Designing a minibinder against an SH3b domain-containing protein

A tyrosine in a target loop lies at the heart of this binding site, with binder side chains gathered around it. The target is an SH3b domain-containing protein from Actinomycetes, and the starting design is a 71-residue minibinder.

Target sequence: MRVSTTLRARAGLAAAAAAALTGLFAGAGTAEAAGSHISSDSGGANLRTCANTGCTSLGYLSNGTGVSMVCWVDSQWVYPPNSDYASNRWFKVNSYKGQGYVHSSLVANQTSVGHC

Starting binder sequence: QIDFEKIKPKSYELDGLKLFFYRKDGKVRLAVAPEDGSPIQPFDSAEELEEAAKTDPLAKKAYEAVKELLQ

Backbone model:
């Protein structure tokens, strides 16, 4: 009967459910092994052919889309609301849509990379 | 002690950091870009920077650089 209390604590399967929710964020740990991802106030980022908002978009990467950071270049300044913070830094990244450029403010979980 | 509103919004380079001060939603904010290519860190207020500086060496370096700008 007091042993049943431990079974009710093992219905900490609710804790397993909470661990499952935490596991979803810990599953993002696998994304951490893959590195950076798109995260922006607007919901995504255009993958561009060069480091400028006027460059052709190769496609739109929604928030949460994983990218591999390749290098940085300082080019066009972009300011809110067209970016999440002001910067002239852009990243060349690899994505499932190919290689291209995104504004630095649109990339979360950044890694250290060199100059392009 | 630190007041971002006293800093002209533009980029500054000192102590191996690029400091991007900018206005968003009526407030002057900071993004710190280390020149060595380490991750950019945004700070939405001086208070956030001061708090981070207690435990994070990069934030402490940025805090000292901002103090230098205000002299």
């Amino acid at each position: 009967m007091r042993v049943s209390t431990t079974l009710r604590a093992r219905a900490g399967l609710a804790a397993a459910a909470a661990a499952a929710l935490t596991g979803l964020f810990a599953g993002a740990g696998t994304a951490e092994a893959a590195g950076s991802h798109i995260s922006s106030d607007s919901g995504g980022a255009n993958l561009r052919t060069c480091a400028n908002t006027g460059c052709t978009s190769l496609g739109y990467l929604s928030n949460g889309t994983g990218v591999s950071m390749v290098c940085w270049v300082d080019s066009q300044w972009v300011y809110p609301p067209n970016s999440d913070y002001a910067s002239n830094r852009w990243f060349k990244v690899n994505s499932y849509k190919g290689q291209g450029y995104v504004h630095s403010s649109l990339v979360a979980n950044q890694t250290s990379v060199g100059h392009c | 002690q630190i007041d971002f509103e006293k800093i002209k919004p533009k980029s500054y380079e000192l102590d191996g950091l690029k400091l991007f001060f900018y206005r968003k939603d009526g407030k002057v904010r900071l993004a710190v870009a280390p020149e060595d290519g380490s991750p950019i860190q945004p700070f939405d207020s001086a208070e956030e920077l001061e708090e981070a500086a207690k435990t994070d060496p990069l934030a402490k370096k940025a805090y000292e650089a901002v103090k230098e700008l205000l002299q």

That tyrosine is Tyr85, and at the start the binder's Tyr22, Ala31, Ile40 and Pro42 rest against it. Binder Ser11 and Phe20 meet target Trp77, while binder Lys18 and Lys24 form salt bridges with target Asp74 and Asp41, respectively. A binder loop runs alongside the target from Gln110 to Val113.

Every structure here, and every gain, loss or lack of change, is computed rather than measured. Each trial makes one substitution in the parent sequence, meaning the best binder up to that point.

1. What happens when S38Y puts an aromatic ring in the binder loop? Result: Predicted binding is much weaker, and the parent sequence keeps Ser38. The serine only grazes target Ser112, yet with tyrosine the binder has no reliably modelled position on the target. So slight a contact does not explain the loss, though the loop may need a small residue here to hold its shape.

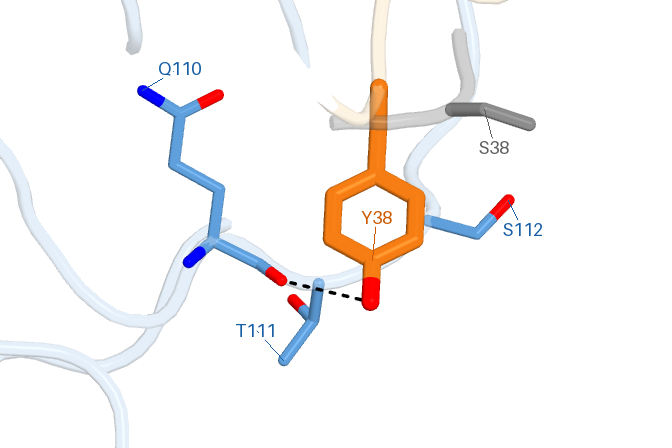
S38Y near target Gln110, Thr111 and Ser112, with the old side chain in gray, the new one in orange and target residues in blue. In every panel, a dashed line is a polar contact in that particular model; a bond that most other predictions lack is treated as absent in the text.

2. How does I40Y, in the same loop, affect the complex? Result: Computed binding goes down sharply, so Ile40 stays. The isoleucine lies against target Tyr85 and Arg89, and its backbone hydrogen bonds to target Gln110. The tyrosine variant yields no dependable complex, perhaps because a long, rigid ring cannot fit where the compact aliphatic group sits.

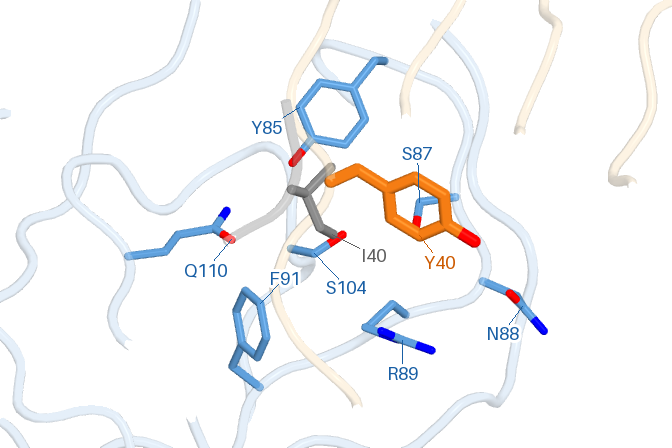
I40Y laid onto the parent's pose, with target Tyr85, Arg89, Phe91 and Gln110.

3. What does S11T do by adding a methyl group in the first strand? Result: Predicted affinity is lower, and the substitution is dropped. Serine and threonine both lie against target Trp77, so the contacts do not account for the difference.

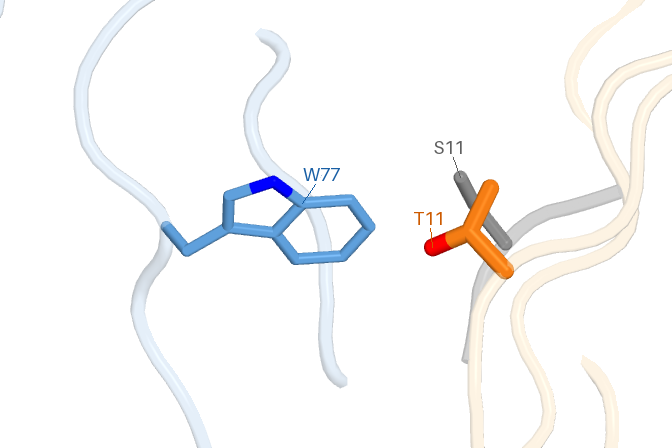
S11T beside target Trp77.

4. What follows when F20L trades a ring for an aliphatic side chain in the second strand? Result: The change is predicted to be tolerated, with no clear gain, and the parent sequence stands. Phe20 contacts target Trp77, Ala86 and Ser87, whereas leucine keeps only Trp77 and Ser87. This suggests that neither the aromatic ring nor its contact with Ala86 is essential.

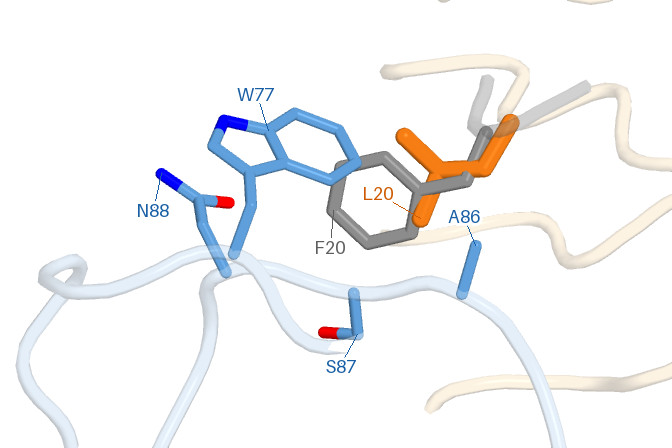
F20L with target Trp77, Ala86, Ser87 and Asn88.

5. How does the binder fare with P42A in its fourth strand? Result: Predicted binding is stronger, and Ala42 enters the parent sequence. Both proline and alanine rest on target Tyr85, so no new contact explains the gain. Proline restricts the backbone and lacks an amide hydrogen, and removing it may let the strand settle more comfortably.

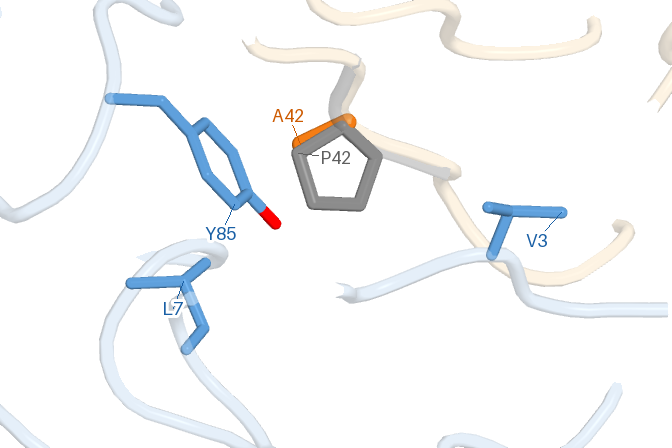
P42A with target Val3, Leu7 and Tyr85.

6. What comes of Q41M, which makes the neighbouring strand position less polar? Result: Computed binding is about the same, and Gln41 remains. The binder shifts on the target, but neither glutamine nor methionine makes a lasting contact with it.

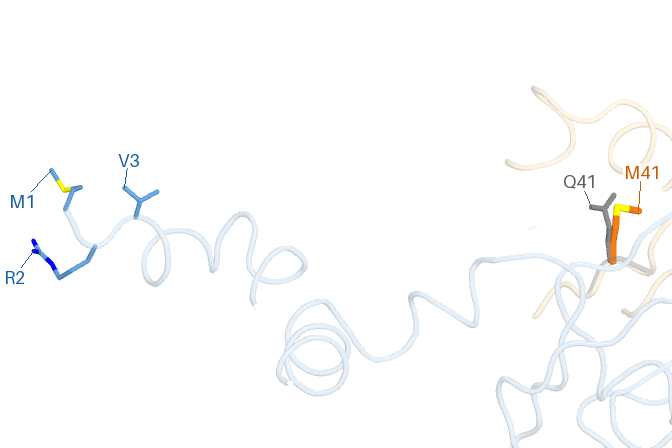
Q41M with target Met1, Arg2 and Val3.

7. What is the effect of I40W, which places an indole in the binder loop? Result: It is predicted to be severely damaging and is not kept. Where isoleucine fits against target Tyr85 and Arg89 and makes a backbone hydrogen bond to target Gln110, tryptophan leaves the binder's placement uncertain. Together with I40Y, this suggests that the site lacks room for a large aromatic group.

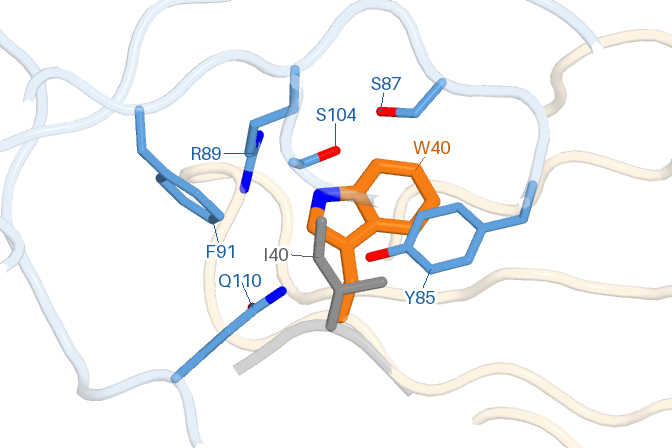
I40W laid onto the parent's pose, with target Tyr85, Arg89, Phe91 and Gln110.

8. What happens when P34R brings a positive charge to the third strand? Result: Predicted affinity is far lower, and Pro34 is retained. The proline's backbone accepts a hydrogen bond from target Arg89, while the arginine variant finds no convincing bound arrangement. Repulsion between the arginines and loss of proline's rigidity are both plausible causes, and this trial cannot separate them.

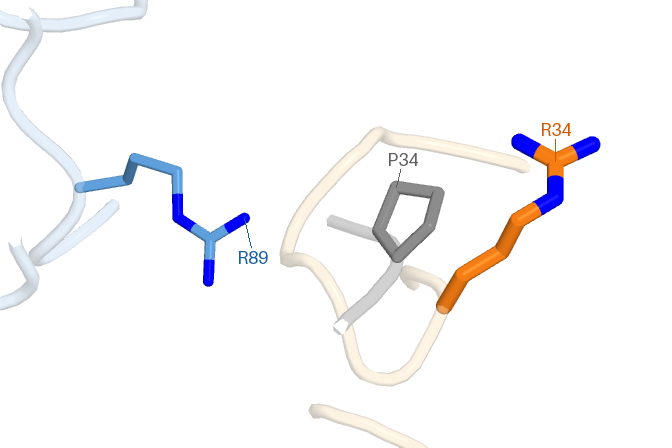
P34R beside target Arg89.

9. How does the complex respond when F20G removes a side chain altogether? Result: Computed binding goes up greatly, and Gly20 joins Ala42 in the parent sequence. Phenylalanine presses on target Trp77, Ala86 and Ser87, while glycine only brushes Trp77 and Ala86. The binder repositions, so that its Ile40 now packs against target Gln110, its Lys24 leaves target Pro80, and its Ala42 loosens from target Tyr85. A reasonable inference is that phenylalanine and leucine both act as spacers, holding the binder out of a more favorable position.

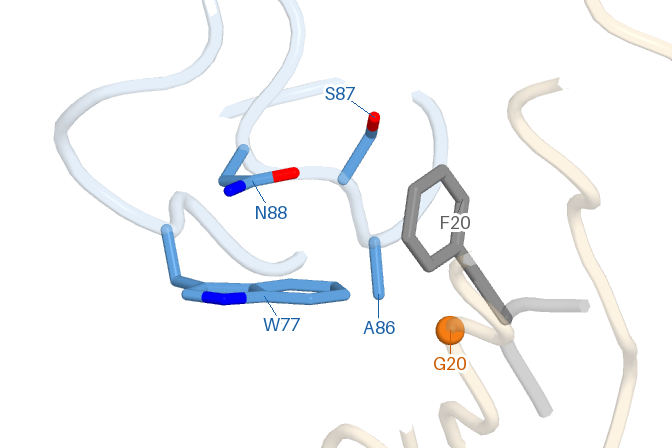
F20G with target Trp77, Ala86, Ser87 and Asn88.

10. What does D56N do by neutralizing a charge in a binder loop? Result: Predicted affinity is essentially unchanged, and Asp56 stays. Neither aspartate nor asparagine keeps in touch with the target, so this charge appears to contribute little to the interface.

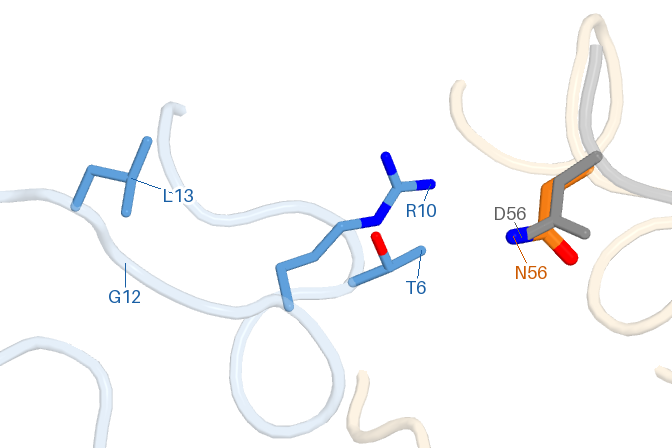
D56N with target Thr6, Arg10, Gly12 and Leu13.

11. What if P34E puts a negative charge in the third strand? Result: Predicted binding is far weaker, and the proline stays. Glutamate could in principle pair with target Arg89, the partner of the proline's backbone, but no trustworthy complex emerges. Since both charges fare badly, the likelier explanation is that proline holds the backbone in a shape suited to that hydrogen bond.

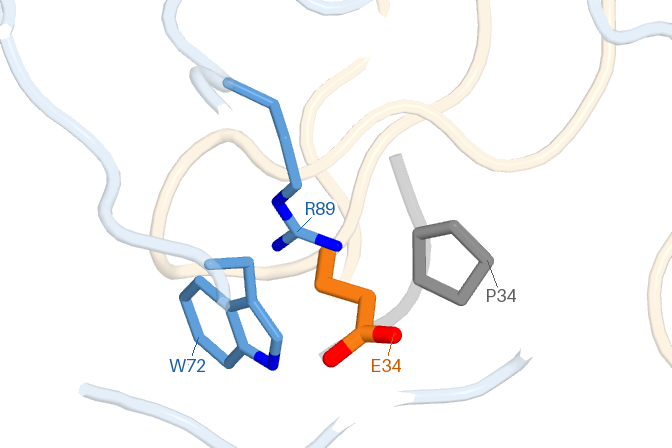
P34E laid onto the parent's pose, with target Trp72 and Arg89.

12. How does D44Q, an exchange of acid for amide just past the fourth strand, turn out? Result: Computed binding holds about level, and the parent sequence is unchanged. This loop position has no persistent target partner as either aspartate or glutamine.

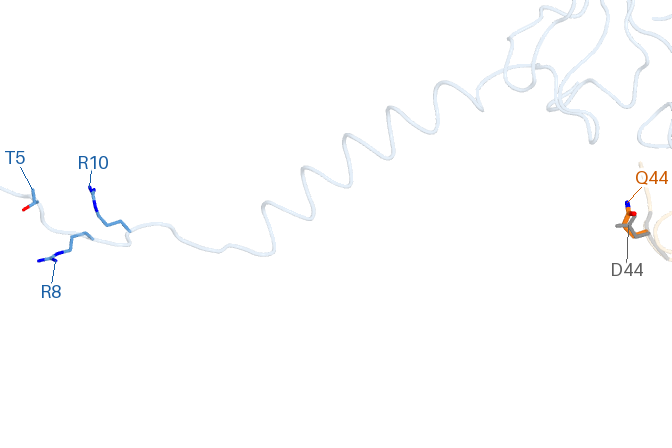
D44Q with target Thr5, Arg8 and Arg10.

13. What follows when E35W replaces a loop carboxylate with an indole? Result: Predicted affinity is much lower, so Glu35 is kept. Both side chains merely skim target Trp72 and Arg89, but with tryptophan the binder moves. The local contacts do not explain the loss, though the added bulk may disturb the fit without supplying useful packing.

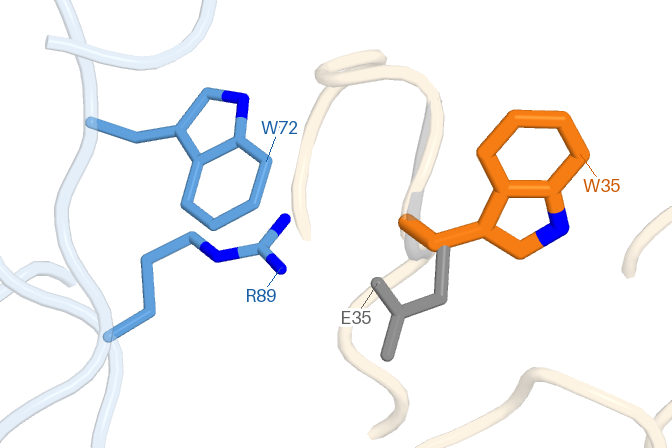
E35W with target Trp72 and Arg89.

14. What is the effect of enlarging a fourth-strand side chain with A42Y? Result: The substitution is predicted to be tolerated but about neutral, and Ala42 remains. Alanine now has only glancing contact with target Val3, Thr5 and Tyr85. Tyrosine lies against target Arg2 and Tyr85 and hydrogen bonds to target Ser4, with no evident benefit. Because small and large residues perform alike, the earlier gain here may owe more to losing proline than to side-chain size.

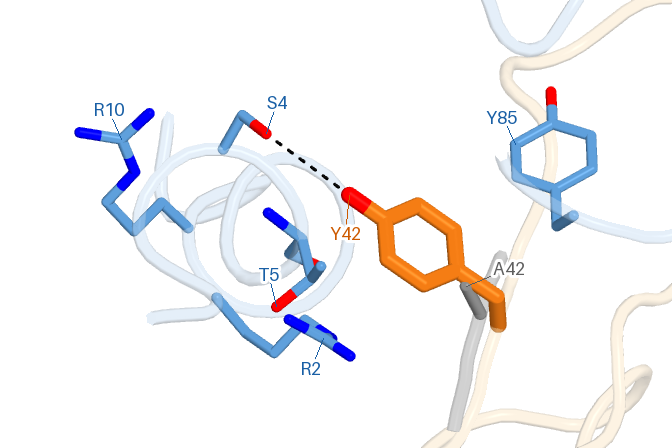
A42Y with target Arg2, Ser4, Thr5 and Tyr85.

15. What happens when G20Y installs a hydroxyl-bearing ring in the second strand? Result: Computed binding goes down steeply, and Gly20 is retained. Where glycine scarcely reaches the target, tyrosine contacts target Trp77, Ala86 and Ser87 and hydrogen bonds to target Asn88. The binder shifts, and its Lys24 and Ala42 regain their packing on target Pro80 and Tyr85, respectively. Meanwhile binder Ala33 and Ile40 lose theirs on target Arg89 and Gln110. This largely reverses trial 9 and supports the idea that bulk here costs more in overall fit than it earns locally.

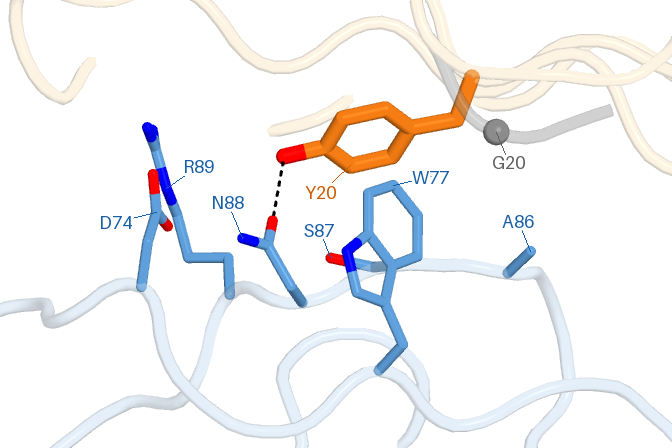
G20Y with target Trp77, Ala86, Ser87, Asn88 and Arg89.

16. How does the binder fare when D56V makes a loop position hydrophobic? Result: Predicted binding is neither clearly stronger nor weaker, and valine is not adopted. Like aspartate and asparagine, it forms no stable contact with the target, which fits a position outside the working interface.

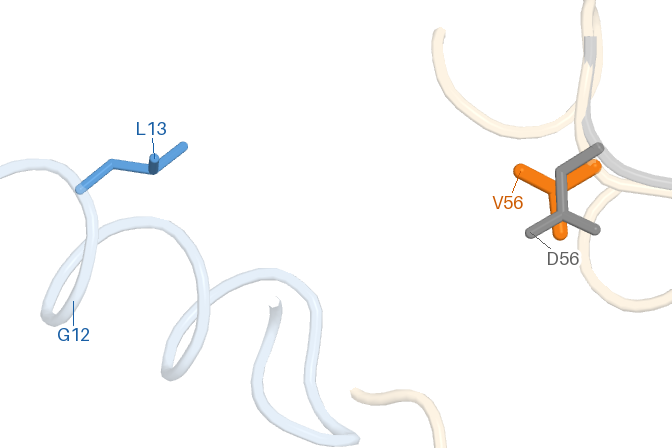
D56V with target Gly12 and Leu13.

17. What does Q41M do now that the parent sequence carries Gly20? Result: Predicted affinity again stays much the same, and Gln41 is kept. Glutamine lightly touches target Val3 in this setting, while methionine has no regular partner. The binder moves, but that faint contact seems dispensable.

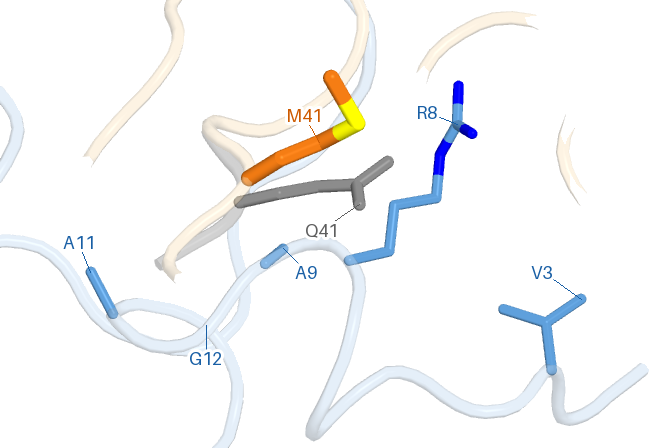
Q41M with target Val3, Arg8, Ala9, Ala11 and Gly12.

18. What comes of S11L, which puts a larger, nonpolar side chain in the first strand? Result: It is predicted to be tolerated without a clear advantage, so Ser11 stays. Leucine keeps the contact with target Trp77 but loses the backbone hydrogen bond that serine now makes to target Tyr79. Binder Lys24 and Ala42 pick up packing on target Pro80 and Tyr85, while binder Ile40 gives up its packing on target Gln110, and these changes may offset one another. Threonine's poorer showing could reflect its branching close to the backbone, but it was tested in a different parent sequence.

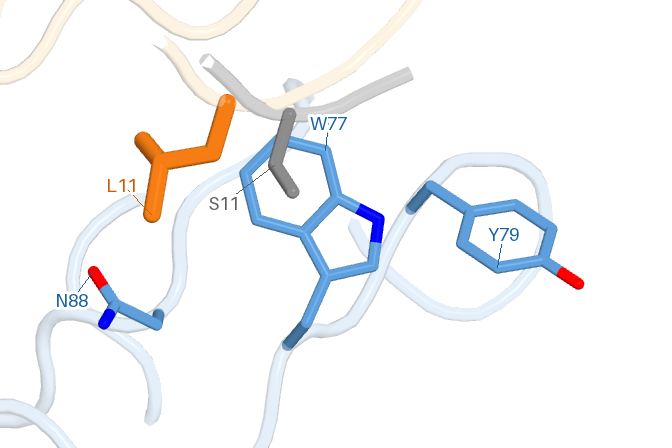
S11L with target Trp77, Tyr79 and Asn88.

The best design overall carries F20G and P42A. Its predicted binding is much stronger than that of the starting design, and its interface is modelled with confidence.

Final binder sequence: QIDFEKIKPKSYELDGLKLGFYRKDGKVRLAVAPEDGSPIQAFDSAEELEEAAKTDPLAKKAYEAVKELLQ

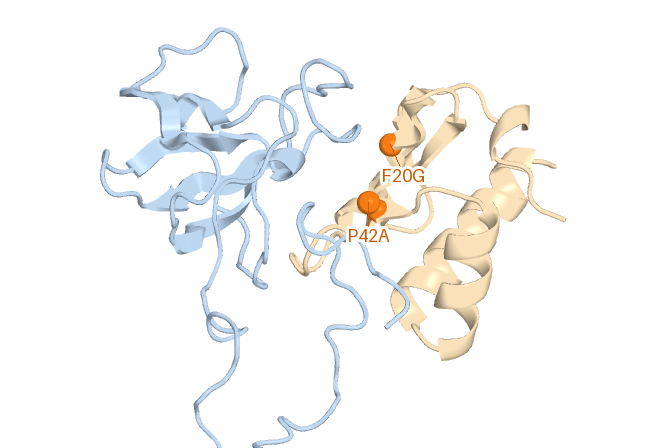
The whole final complex, with the target in pale blue, the binder in pale orange and the changes from the start, F20G and P42A, as orange spheres.

Against this target, the predictions favor a binder that surrounds target Tyr85 with an aromatic Tyr22, a small Ala31 and an aliphatic Ile40. Binder Ala33, Pro34 and Ile40 engage target Arg89. In the binder loop, Pro39 rests on target Gln110 and Thr111, while Gly37 and Ile40 make backbone hydrogen bonds to target Val113 and Gln110. Binder Ser11 meets target Trp77 and Tyr79, and the positive charges of binder Lys18 and Lys24 pair with target Asp74 and Asp41. Of these binder positions, only 11, 34 and 40 are tested by substitution, so the case for the others rests on modelled contacts.

The clearest computed preferences in the binder are glycine at 20, proline at 34 and isoleucine over a large ring at 40. Position 42 does better with alanine than proline and also accepts tyrosine, while the changes tried at 41, 44 and 56 make little difference. The predictions argue against threonine at 11, either charge at 34, and bulky aromatic residues at 20, 35, 38 and 40. At position 20 in particular, they favor leaving space beside target Trp77, even when a larger side chain would add contacts.